Substitutions in a minibinder against a Nocardioides SigE family sigma factor

The target is a SigE family RNA polymerase sigma factor from Nocardioides, or possibly one domain of it.

Target sequence: MARDDAEYVEFVEAVQDRLRRTAYLMTGDWTLAADLTQEALIKVYVAWPKLERKGGLASYARRTVVSAAIDHHRKRARRPEVLVYHHTDHAVGEGDGAGDRADRALVVQALRKVPERQRACIVLRYFEDLSVAETASILKCSEGNVKSQTSHGIAALKRELAALGMPSLTLPMGA

Starting binder sequence: MYEYLKGLPSEEFARVTYKILKEGSLYLEKLENSGDENYEEYLKSYREFRDWAFSELLRRARAN

Folding the sequences together gives this model.
Amino acid sequence: MARDDAEYVEFVEAVQDRLRRTAYLMTGDWTLAADLTQEALIKVYVAWPKLERKGGLASYARRTVVSAAIDHHRKRARRPEVLVYHHTDHAVGEGDGAGDRADRALVVQALRKVPERQRACIVLRYFEDLSVAETASILKCSEGNVKSQTSHGIAALKRELAALGMPSLTLPMGA
Amino acid sequence: MYEYLKGLPSEEFARVTYKILKEGSLYLEKLENSGDENYEEYLKSYREFRDWAFSELLRRARAN
């Protein structure tokens, strides 16, 4: 790296939790999300000199994580997380006024029932607040496709949230 | 291989370790597709290497 490695460390500390959350929303698996984030951040270090020329470090890292999550789809059945993934939903339906953590868990559960491309559009557009154009660039598809997939995805997500007993008007954001 | 990698400058360390991880991922796919009995053992080693590589990269970057 021609630049300051302390700068890279500062970047990792600033974005690591957000990237991991993005990967978790995409995959529904905390262990896999951490794994994908580590791979992405190693790749960011490799690309570090090039990225500073055109800006968008966070955008590059996010694109890397999202792409890895999409590509990892066929590898999920091979990971031990299958054993960790099986947990009951019964306690979640009782989260009355409990706050962000309970609502976030329900949103993630509902997101897992949304088709993968539609889920990606929702995560990038609403959880990461990216524009339609930025989302299209990351997913390598048209803006029209992003708009269509987002619309269909939101409708599906609302149906799944309603089935879980959650208000359909607001998508909660955890922290 | 472990001592060899630790001897590399940080930029080359990151590049070489990332290449190894990409190649390991492809090999894992091959083992799974063939039903190789060593798949789970290799997967465990792959993840251990990745965890080590990221931790080592951060350690070196923090040292300067």
């Amino acid at each position: 790296m021609a630049r300051d490695d302390a700068e890279y460390v500062e970047f990792v500390e600033a974005v690591q939790d957000r990237l991991r959350r993005t990967a978790y929303l995409m995959t529904g698996d905390w262990t896999l999300a951490a794994d994908l984030t580590q791979e992405a951040l190693i790749k960011v270090y490799v690309a570090w000199p090039k990225l500073e020329r055109k800006g968008g470090l966070a955008s590059y890292a996010r694109r890397t994580v999202v792409s890895a999550a999409i590509d990892h789809h066929r590898k999920r059945a091979r990971r031990p997380e299958v054993l960790v993934y099986h947990h009951t939903d019964h306690a979640v339906g009782e989260g009355d006024g409990a706050g962000d953590r309970a609502d976030r868990a329900l949103v993630v559960q509902a997101l897992r029932k949304v088709p993968e491309r539609q889920r990606a559009c929702i995560v990038l557009r609403y959880f990461e607040d990216l524009s339609v154009a930025e989302t299209a660039s990351i997913l390598k598809c048209s803006e029209g496709n992003v708009k269509s997939q987002t619309s269909h995805g939101i409708a599906a997500l609302k149906r799944e949230l309603a089935a879980l007993g959650m208000p359909s008007l607001t998508l909660p954001m955890g922290a | 291989m472990y001592e060899y990698l630790k001897g590399l400058p940080s930029e080359e360390f990151a590049r070489v370790t990332y290449k190894i991880l990409k190649e390991g991922s492809l090999y894992l796919e091959k083992l799974e597709n063939s039903g190789d009995e060593n798949y789970e053992e290799y997967l465990k080693s792959y993840r251990e290497f990745r965890d080590w590589a990221f931790s080592e990269l951060l350690r070196r970057a923090r040292a300067n």

All structures and binding effects described here are predictions, and none has been measured.

Trial 1. The binder with arginine in place of Lys22 and isoleucine in place of Glu29 is predicted to bind far more avidly than the starting design. Neither original residue, both on the binder's second helix, keeps a steady contact with the target. Ile29 now packs against target His72 and Lys75, while Arg22 only grazes target Glu39 and Asp71. Nearby, binder Leu26 settles against target Lys75, binder Asn33 hydrogen bonds to that lysine's backbone, and binder Glu32 forms a salt bridge with target Arg76. A nonpolar side chain at 29 may help seat this stretch of helix, though the two substitutions cannot be credited separately. Both go into the working design.

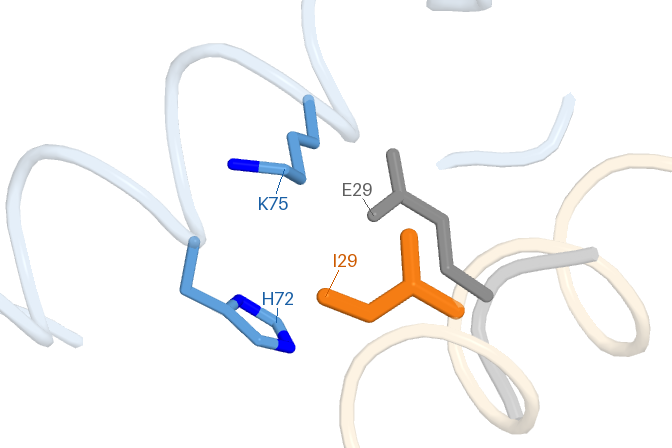
Isoleucine (orange) in place of binder Glu29 (gray), with target His72 and Lys75 in blue and the old binder laid onto the new pose. These views use one predicted model apiece and draw its polar contacts as dashes; the text follows the consensus of the predictions, so the two can differ.

Trial 2. Carrying phenylalanine in place of Leu57, the binder forms a modelled interaction far weaker than that of the working design. Leu57, on the third helix, rests against target Ile42 and Tyr45, whereas the variant cannot be placed reliably on the target. Both side chains are hydrophobic, so the likely problem is fitting a larger, rigid ring into this space. Leu57 stays.

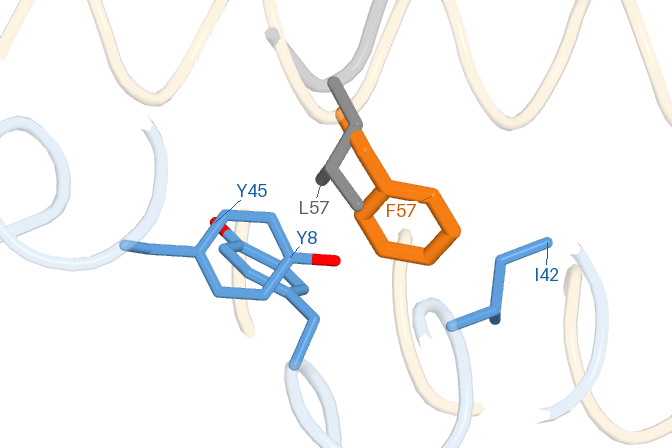
Phenylalanine in place of binder Leu57, with target Tyr8, Ile42 and Tyr45.

Trial 3. Glutamine in place of binder Arg50, with histidine in place of Arg62, is a large predicted regression. In the working design, Arg50 makes a salt bridge with target Asp35 and a hydrogen bond to target Gln38, while Arg62 lies against target Val9 and pairs with target Glu13. No dependable binding arrangement emerges for the variant. Removing positive charges that face acidic residues is a plausible cause, and both third-helix arginines are retained.

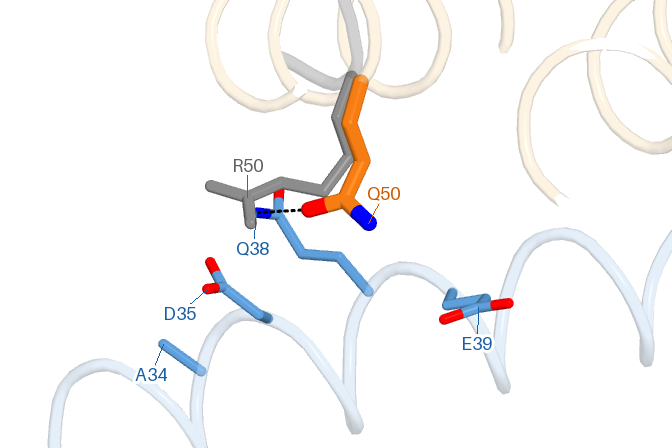
Glutamine in place of binder Arg50, with target Ala34, Asp35, Gln38 and Glu39.

Trial 4. With glutamate in place of Ala14 and serine in place of Glu32, the binder is expected to attach much less firmly. Ala14 sits against target Tyr45, and Glu32 pairs with target Arg76. The variant's position is uncertain, so any explanation is tentative: glutamate brings bulk and charge to a small nonpolar contact, and serine cannot form a salt bridge. Neither is kept.

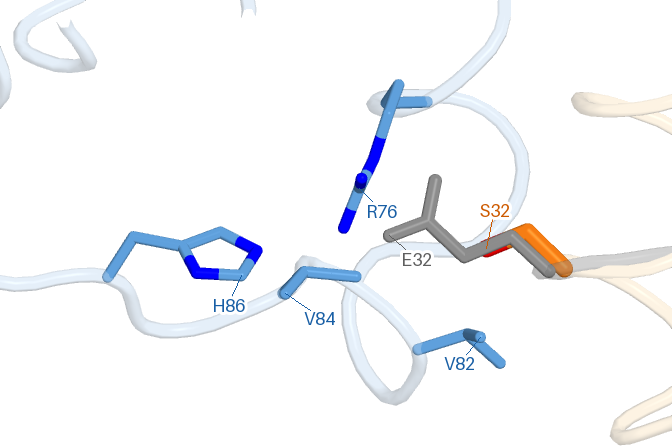
Serine in place of binder Glu32, with target Arg76, Val82, Val84 and His86.

Trial 5. Introduced into the binder, tyrosine in place of Glu32 and glutamine in place of Arg62 give a severely compromised predicted affinity. Tyr32 lies against target Arg76 and Gln62 still meets target Val9, but the salt bridges to target Arg76 and Glu13 are gone. This suggests that neutral packing cannot replace charge pairing at one or both sites. The working design is unchanged.

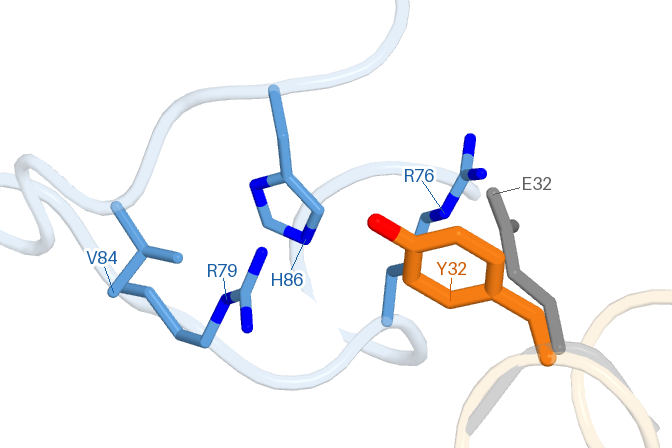
Tyrosine in place of binder Glu32, with target Arg76, Arg79, Val84 and His86.

Trial 6. The model says that threonine in place of binder Arg15 and tyrosine in place of Arg22 greatly weaken the interface. Arg15 packs against target Val46, which the shorter threonine hardly reaches. Tyr22 has no stable partner, whereas Arg22 at least brushes target Glu39 and Asp71. Binder Ile29 also comes away from target His72. Lost packing and lost positive charge could both contribute, and the pair is dropped.

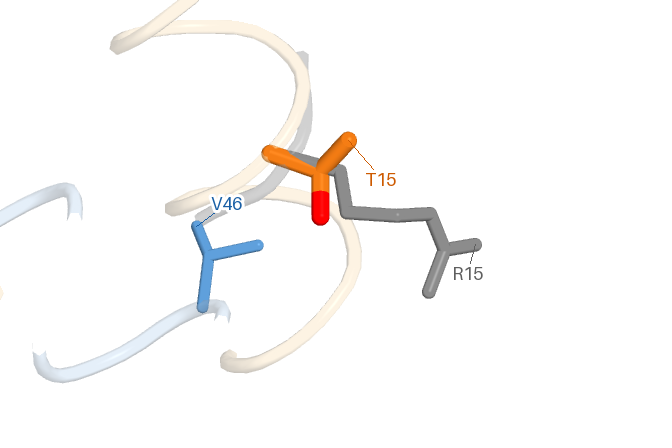
Threonine in place of binder Arg15, with target Val46.

Trial 7. The binder with methionine in place of Asn33 and tryptophan in place of Leu57 should, by prediction, bind far less avidly than the working design. Asn33 hydrogen bonds to the backbone of target Lys75, which a methionine side chain cannot do, and tryptophan is much bulkier than the leucine beside target Ile42 and Tyr45. Crowding would agree with trial 2, but there is no trustworthy bound structure to confirm it. Neither substitution is carried forward.

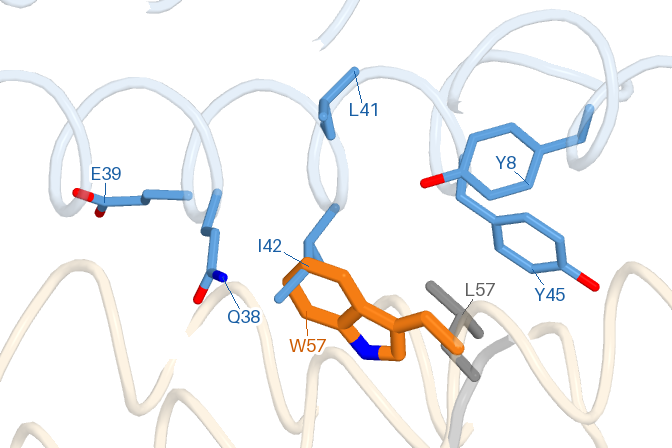
Tryptophan in place of binder Leu57, with target residues including Tyr8, Ile42 and Tyr45.

Trial 8. Carrying glutamate in place of Tyr18 and methionine in place of Asn33, the binder forms a much weaker computed interaction. Tyr18 covers target Glu39, Ile42 and Lys43, and Glu18 keeps only the isoleucine and lysine. Met33 gives up the hydrogen bond to target Lys75 and merely skims target Arg78. Binder Arg15 and Ile29 also lose their packing against target Val46 and His72, respectively. The second helix seems to fit more loosely overall, and both substitutions are discarded.

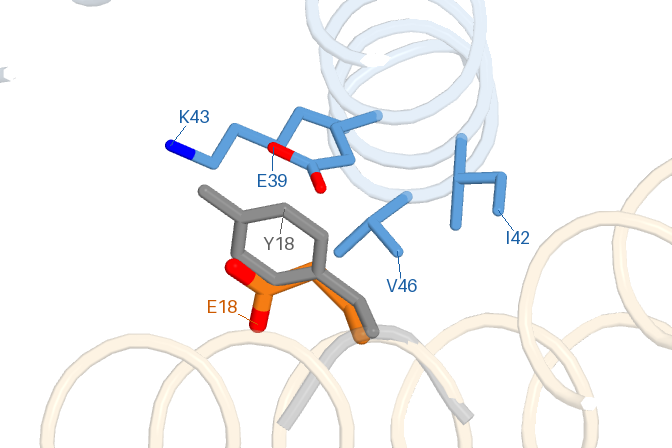
Glutamate in place of binder Tyr18, with target Glu39, Ile42, Lys43 and Val46.

Trial 9. Phenylalanine in place of binder Tyr46, with isoleucine in place of Leu58, brings essentially no predicted change. Tyr46 is only in light contact with target Asp35 and Glu39 here, and Phe46 still brushes Glu39. Ile58 touches target Tyr8 more lightly than leucine does, and binder Arg15 loses its packing against target Val46. These conservative substitutions appear tolerable together, but the working design keeps Tyr46 and Leu58.

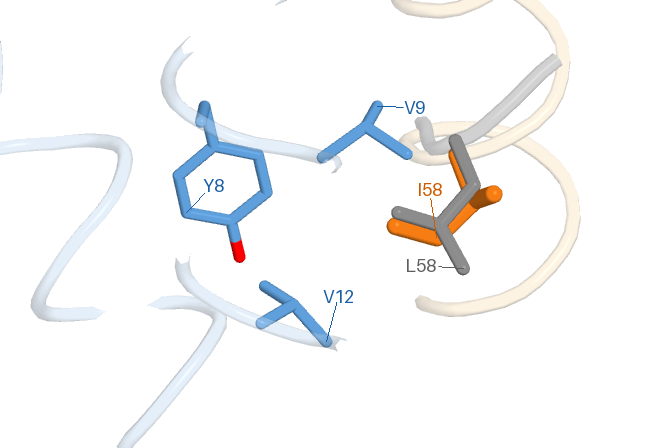
Isoleucine in place of binder Leu58, with target Tyr8, Val9 and Val12.

Trial 10. With methionine in place of Ala14 and isoleucine in place of Leu58, the binder is predicted to attach far less firmly. The original residues meet target Tyr45 and Tyr8, respectively, and the variant finds no convincing placement. Since Ile58 is tolerated alongside Phe46 in trial 9, suspicion falls on Met14, which may be too long for the space alanine occupies. Neither is adopted.

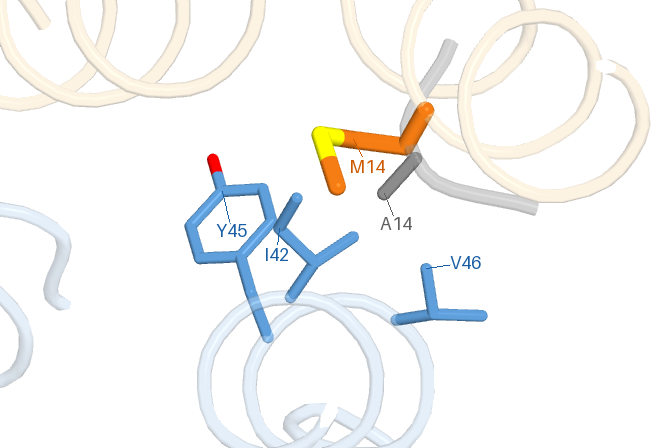
Methionine in place of binder Ala14, with target Ile42, Tyr45 and Val46.

Trial 11. Introduced into the binder, glycine in place of Asn33 and phenylalanine in place of Leu57 sharply reduce the computed affinity. Glycine removes the side chain beside the backbone of target Lys75 and tends to destabilize helices, while phenylalanine again enlarges the residue facing target Ile42 and Tyr45. The variant's contacts cannot be assigned with confidence. Phe57 alone causes a large loss in trial 2, so this says little about Gly33. Both are set aside.

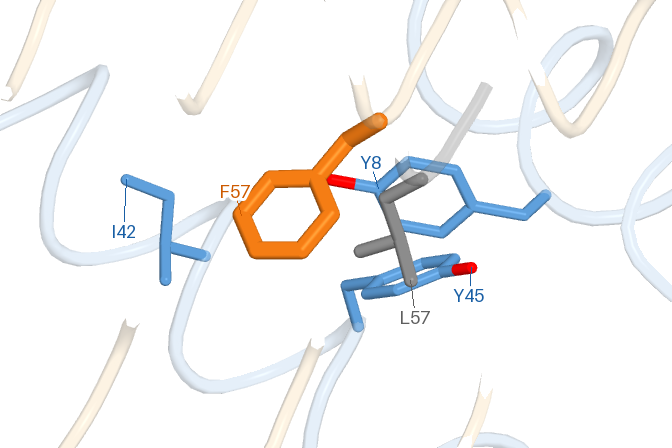
Phenylalanine in place of binder Leu57, shown beside target Tyr8, Ile42 and Tyr45.

Trial 12. The model says that aspartate in place of binder Leu26 strengthens the interface. Leu26 simply leans on target Lys75, whereas Asp26 forms a salt bridge with it. That attraction apparently outweighs both the nearby negative charge of target Asp71 and the loss of packing between binder Arg15 and target Val46. As the only substitution, Asp26 earns the credit, and it joins the working design.

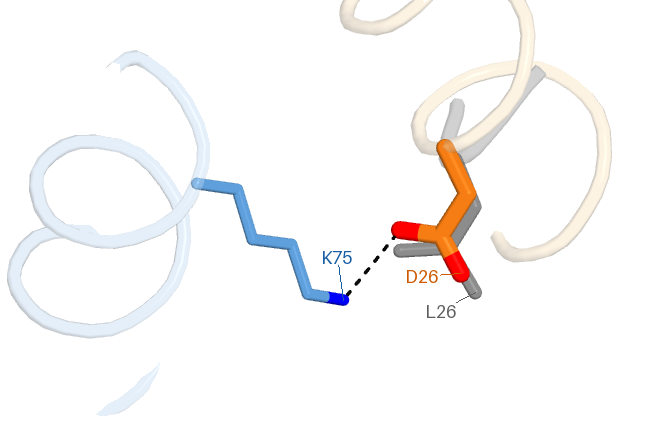
Aspartate in place of binder Leu26, with target Lys75.

Trial 13. The binder with arginine in place of Leu21 is expected to bind far less avidly than the working design. Leu21 rests against target Glu39. Arg21 instead forms a salt bridge with target Asp35, hydrogen bonds to its backbone and to target Gln38, and packs against target Gln38 and Ile42. Meanwhile, binder Arg47 loses its bridge to target Asp35, binder Arg50 loses its hydrogen bond to target Gln38, and binder Tyr46 switches from target Glu39 to Asp35. The new arginine seems to compete for partners that the third helix already uses, so its contacts come at a price. Leu21 stays.

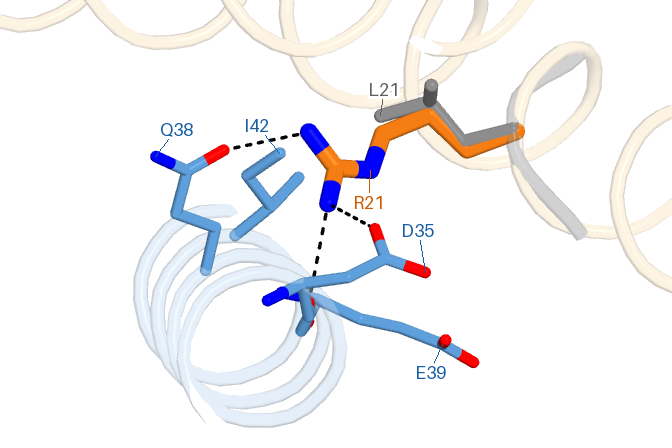
Arginine in place of binder Leu21, with target Asp35, Gln38, Glu39 and Ile42.

Trial 14. Carrying arginine in place of Tyr18 and methionine in place of Leu21, the binder forms a far weaker predicted interaction. Arg18 keeps tyrosine's contacts with target Ile42 and Lys43 but loses target Glu39, and it puts a positive charge near that lysine. Met21 retains target Glu39 and also reaches Ile42. Charge repulsion is a reasonable suspect, though methionine's part is not separated out. Neither is kept.

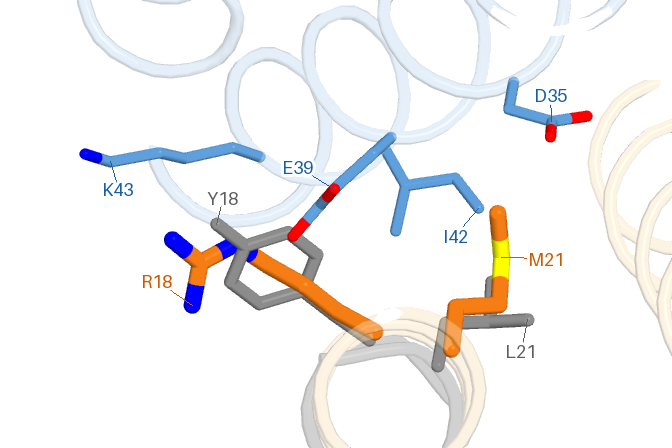
Arginine in place of binder Tyr18 and methionine in place of Leu21, with target Asp35, Glu39, Ile42 and Lys43.

Trial 15. Threonine in place of binder Ser10, with methionine in place of Glu11, is a predicted improvement on the working design. Thr10 lies against target Tyr45, as serine does. Glu11 scarcely meets that ring, but Met11 packs across target Tyr45, Val46 and Pro49, and binder Arg15 regains its contact with Val46. A flexible hydrophobic side chain plausibly suits this patch better than a carboxylate, although threonine may contribute too. Both enter the working design.

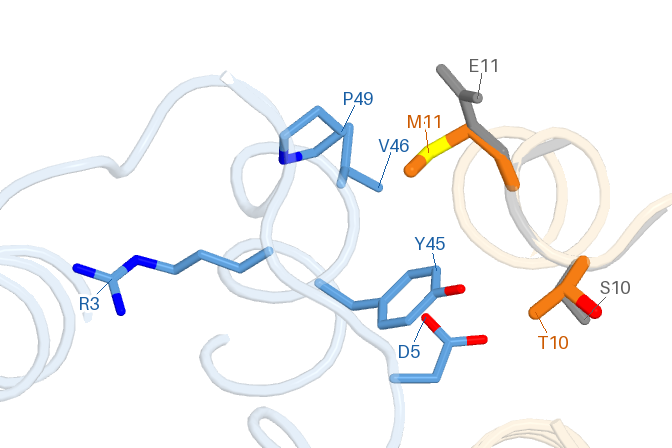
Threonine in place of binder Ser10 and methionine in place of Glu11, with target residues including Tyr45, Val46 and Pro49.

Trial 16. With valine in place of Arg62, the binder is predicted to attach less firmly. Val62 preserves the packing against target Val9 but cannot pair with target Glu13. This lone substitution points to a real contribution from that salt bridge, consistent with the glutamine variant in trial 5. Arg62 remains.

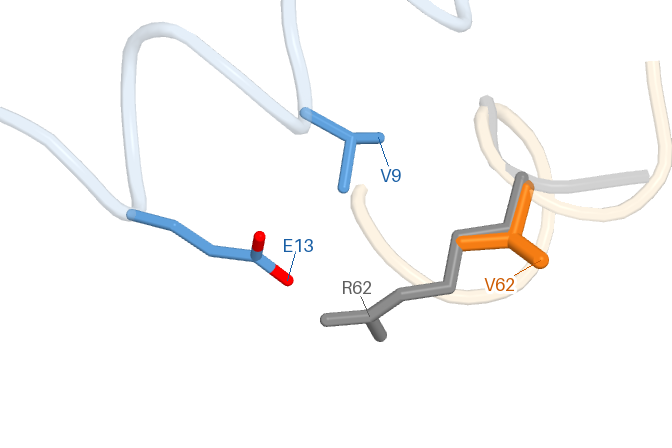
Valine in place of binder Arg62, with target Val9 and Glu13.

Trial 17. Introduced into the binder, tyrosine in place of Phe54 and asparagine in place of Leu57 leave the modelled affinity badly compromised. Phe54 nestles against target Gln38, Leu41 and Ile42, and Leu57 against target Tyr8, Ile42 and Tyr45. The variant has no well-defined place on the target. Both substitutions bring polar groups to a mostly hydrophobic surface, where burying them is probably costly, and neither is taken up.

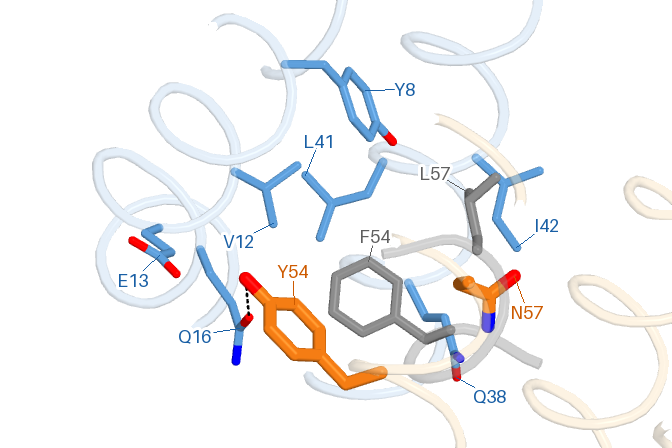
Tyrosine in place of binder Phe54 and asparagine in place of Leu57, with target residues including Tyr8, Gln38, Leu41 and Ile42.

The best design overall is the working design from trial 15, which carries Thr10, Met11, Arg22, Asp26 and Ile29. It is predicted to bind far better than the starting design, and its interface is modelled with confidence.

Final binder sequence: MYEYLKGLPTMEFARVTYKILREGSDYLIKLENSGDENYEEYLKSYREFRDWAFSELLRRARAN

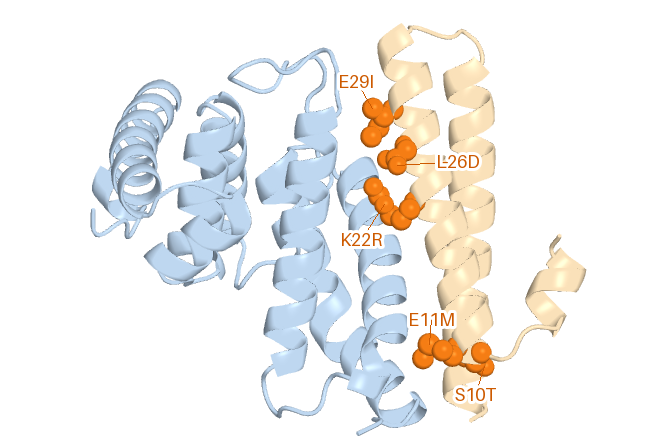
The final complex, with the target in pale blue, the binder in pale orange and side chains that differ from the start as orange spheres.

Against this target, the predictions favor closely fitted hydrophobic packing around target Ile42 and Tyr45, supplied by binder Ala14, Tyr18, Phe54 and Leu57. The evidence is clearest for leucine over phenylalanine at 57. Paired substitutions suggest keeping position 14 small, 18 aromatic and 54 nonpolar. Thr10 and Met11 are favored together, with the methionine extending the packing to target Val46 and Pro49.

Around that core, the predictions favor complementary charges. Binder Arg47 and Arg50 pair with target Asp35, binder Arg62 with target Glu13 and, in the final model, binder Arg22 with target Glu39, despite lying near target Lys75. Binder Asp26 and Glu32 meet target Lys75 and Arg76, respectively. Beside them, binder Ile29 offers a nonpolar surface to target His72 and Lys75, and binder Asn33 hydrogen bonds to the target backbone. Of these residues, only Asp26 and Arg62 are supported by single substitutions.

The predictions argue against extra bulk at binder positions 14 and 57, polar or charged replacements in the core, and removing established salt bridges. They also favor leucine over arginine at binder position 21, where new contacts appear to come at the expense of existing ones.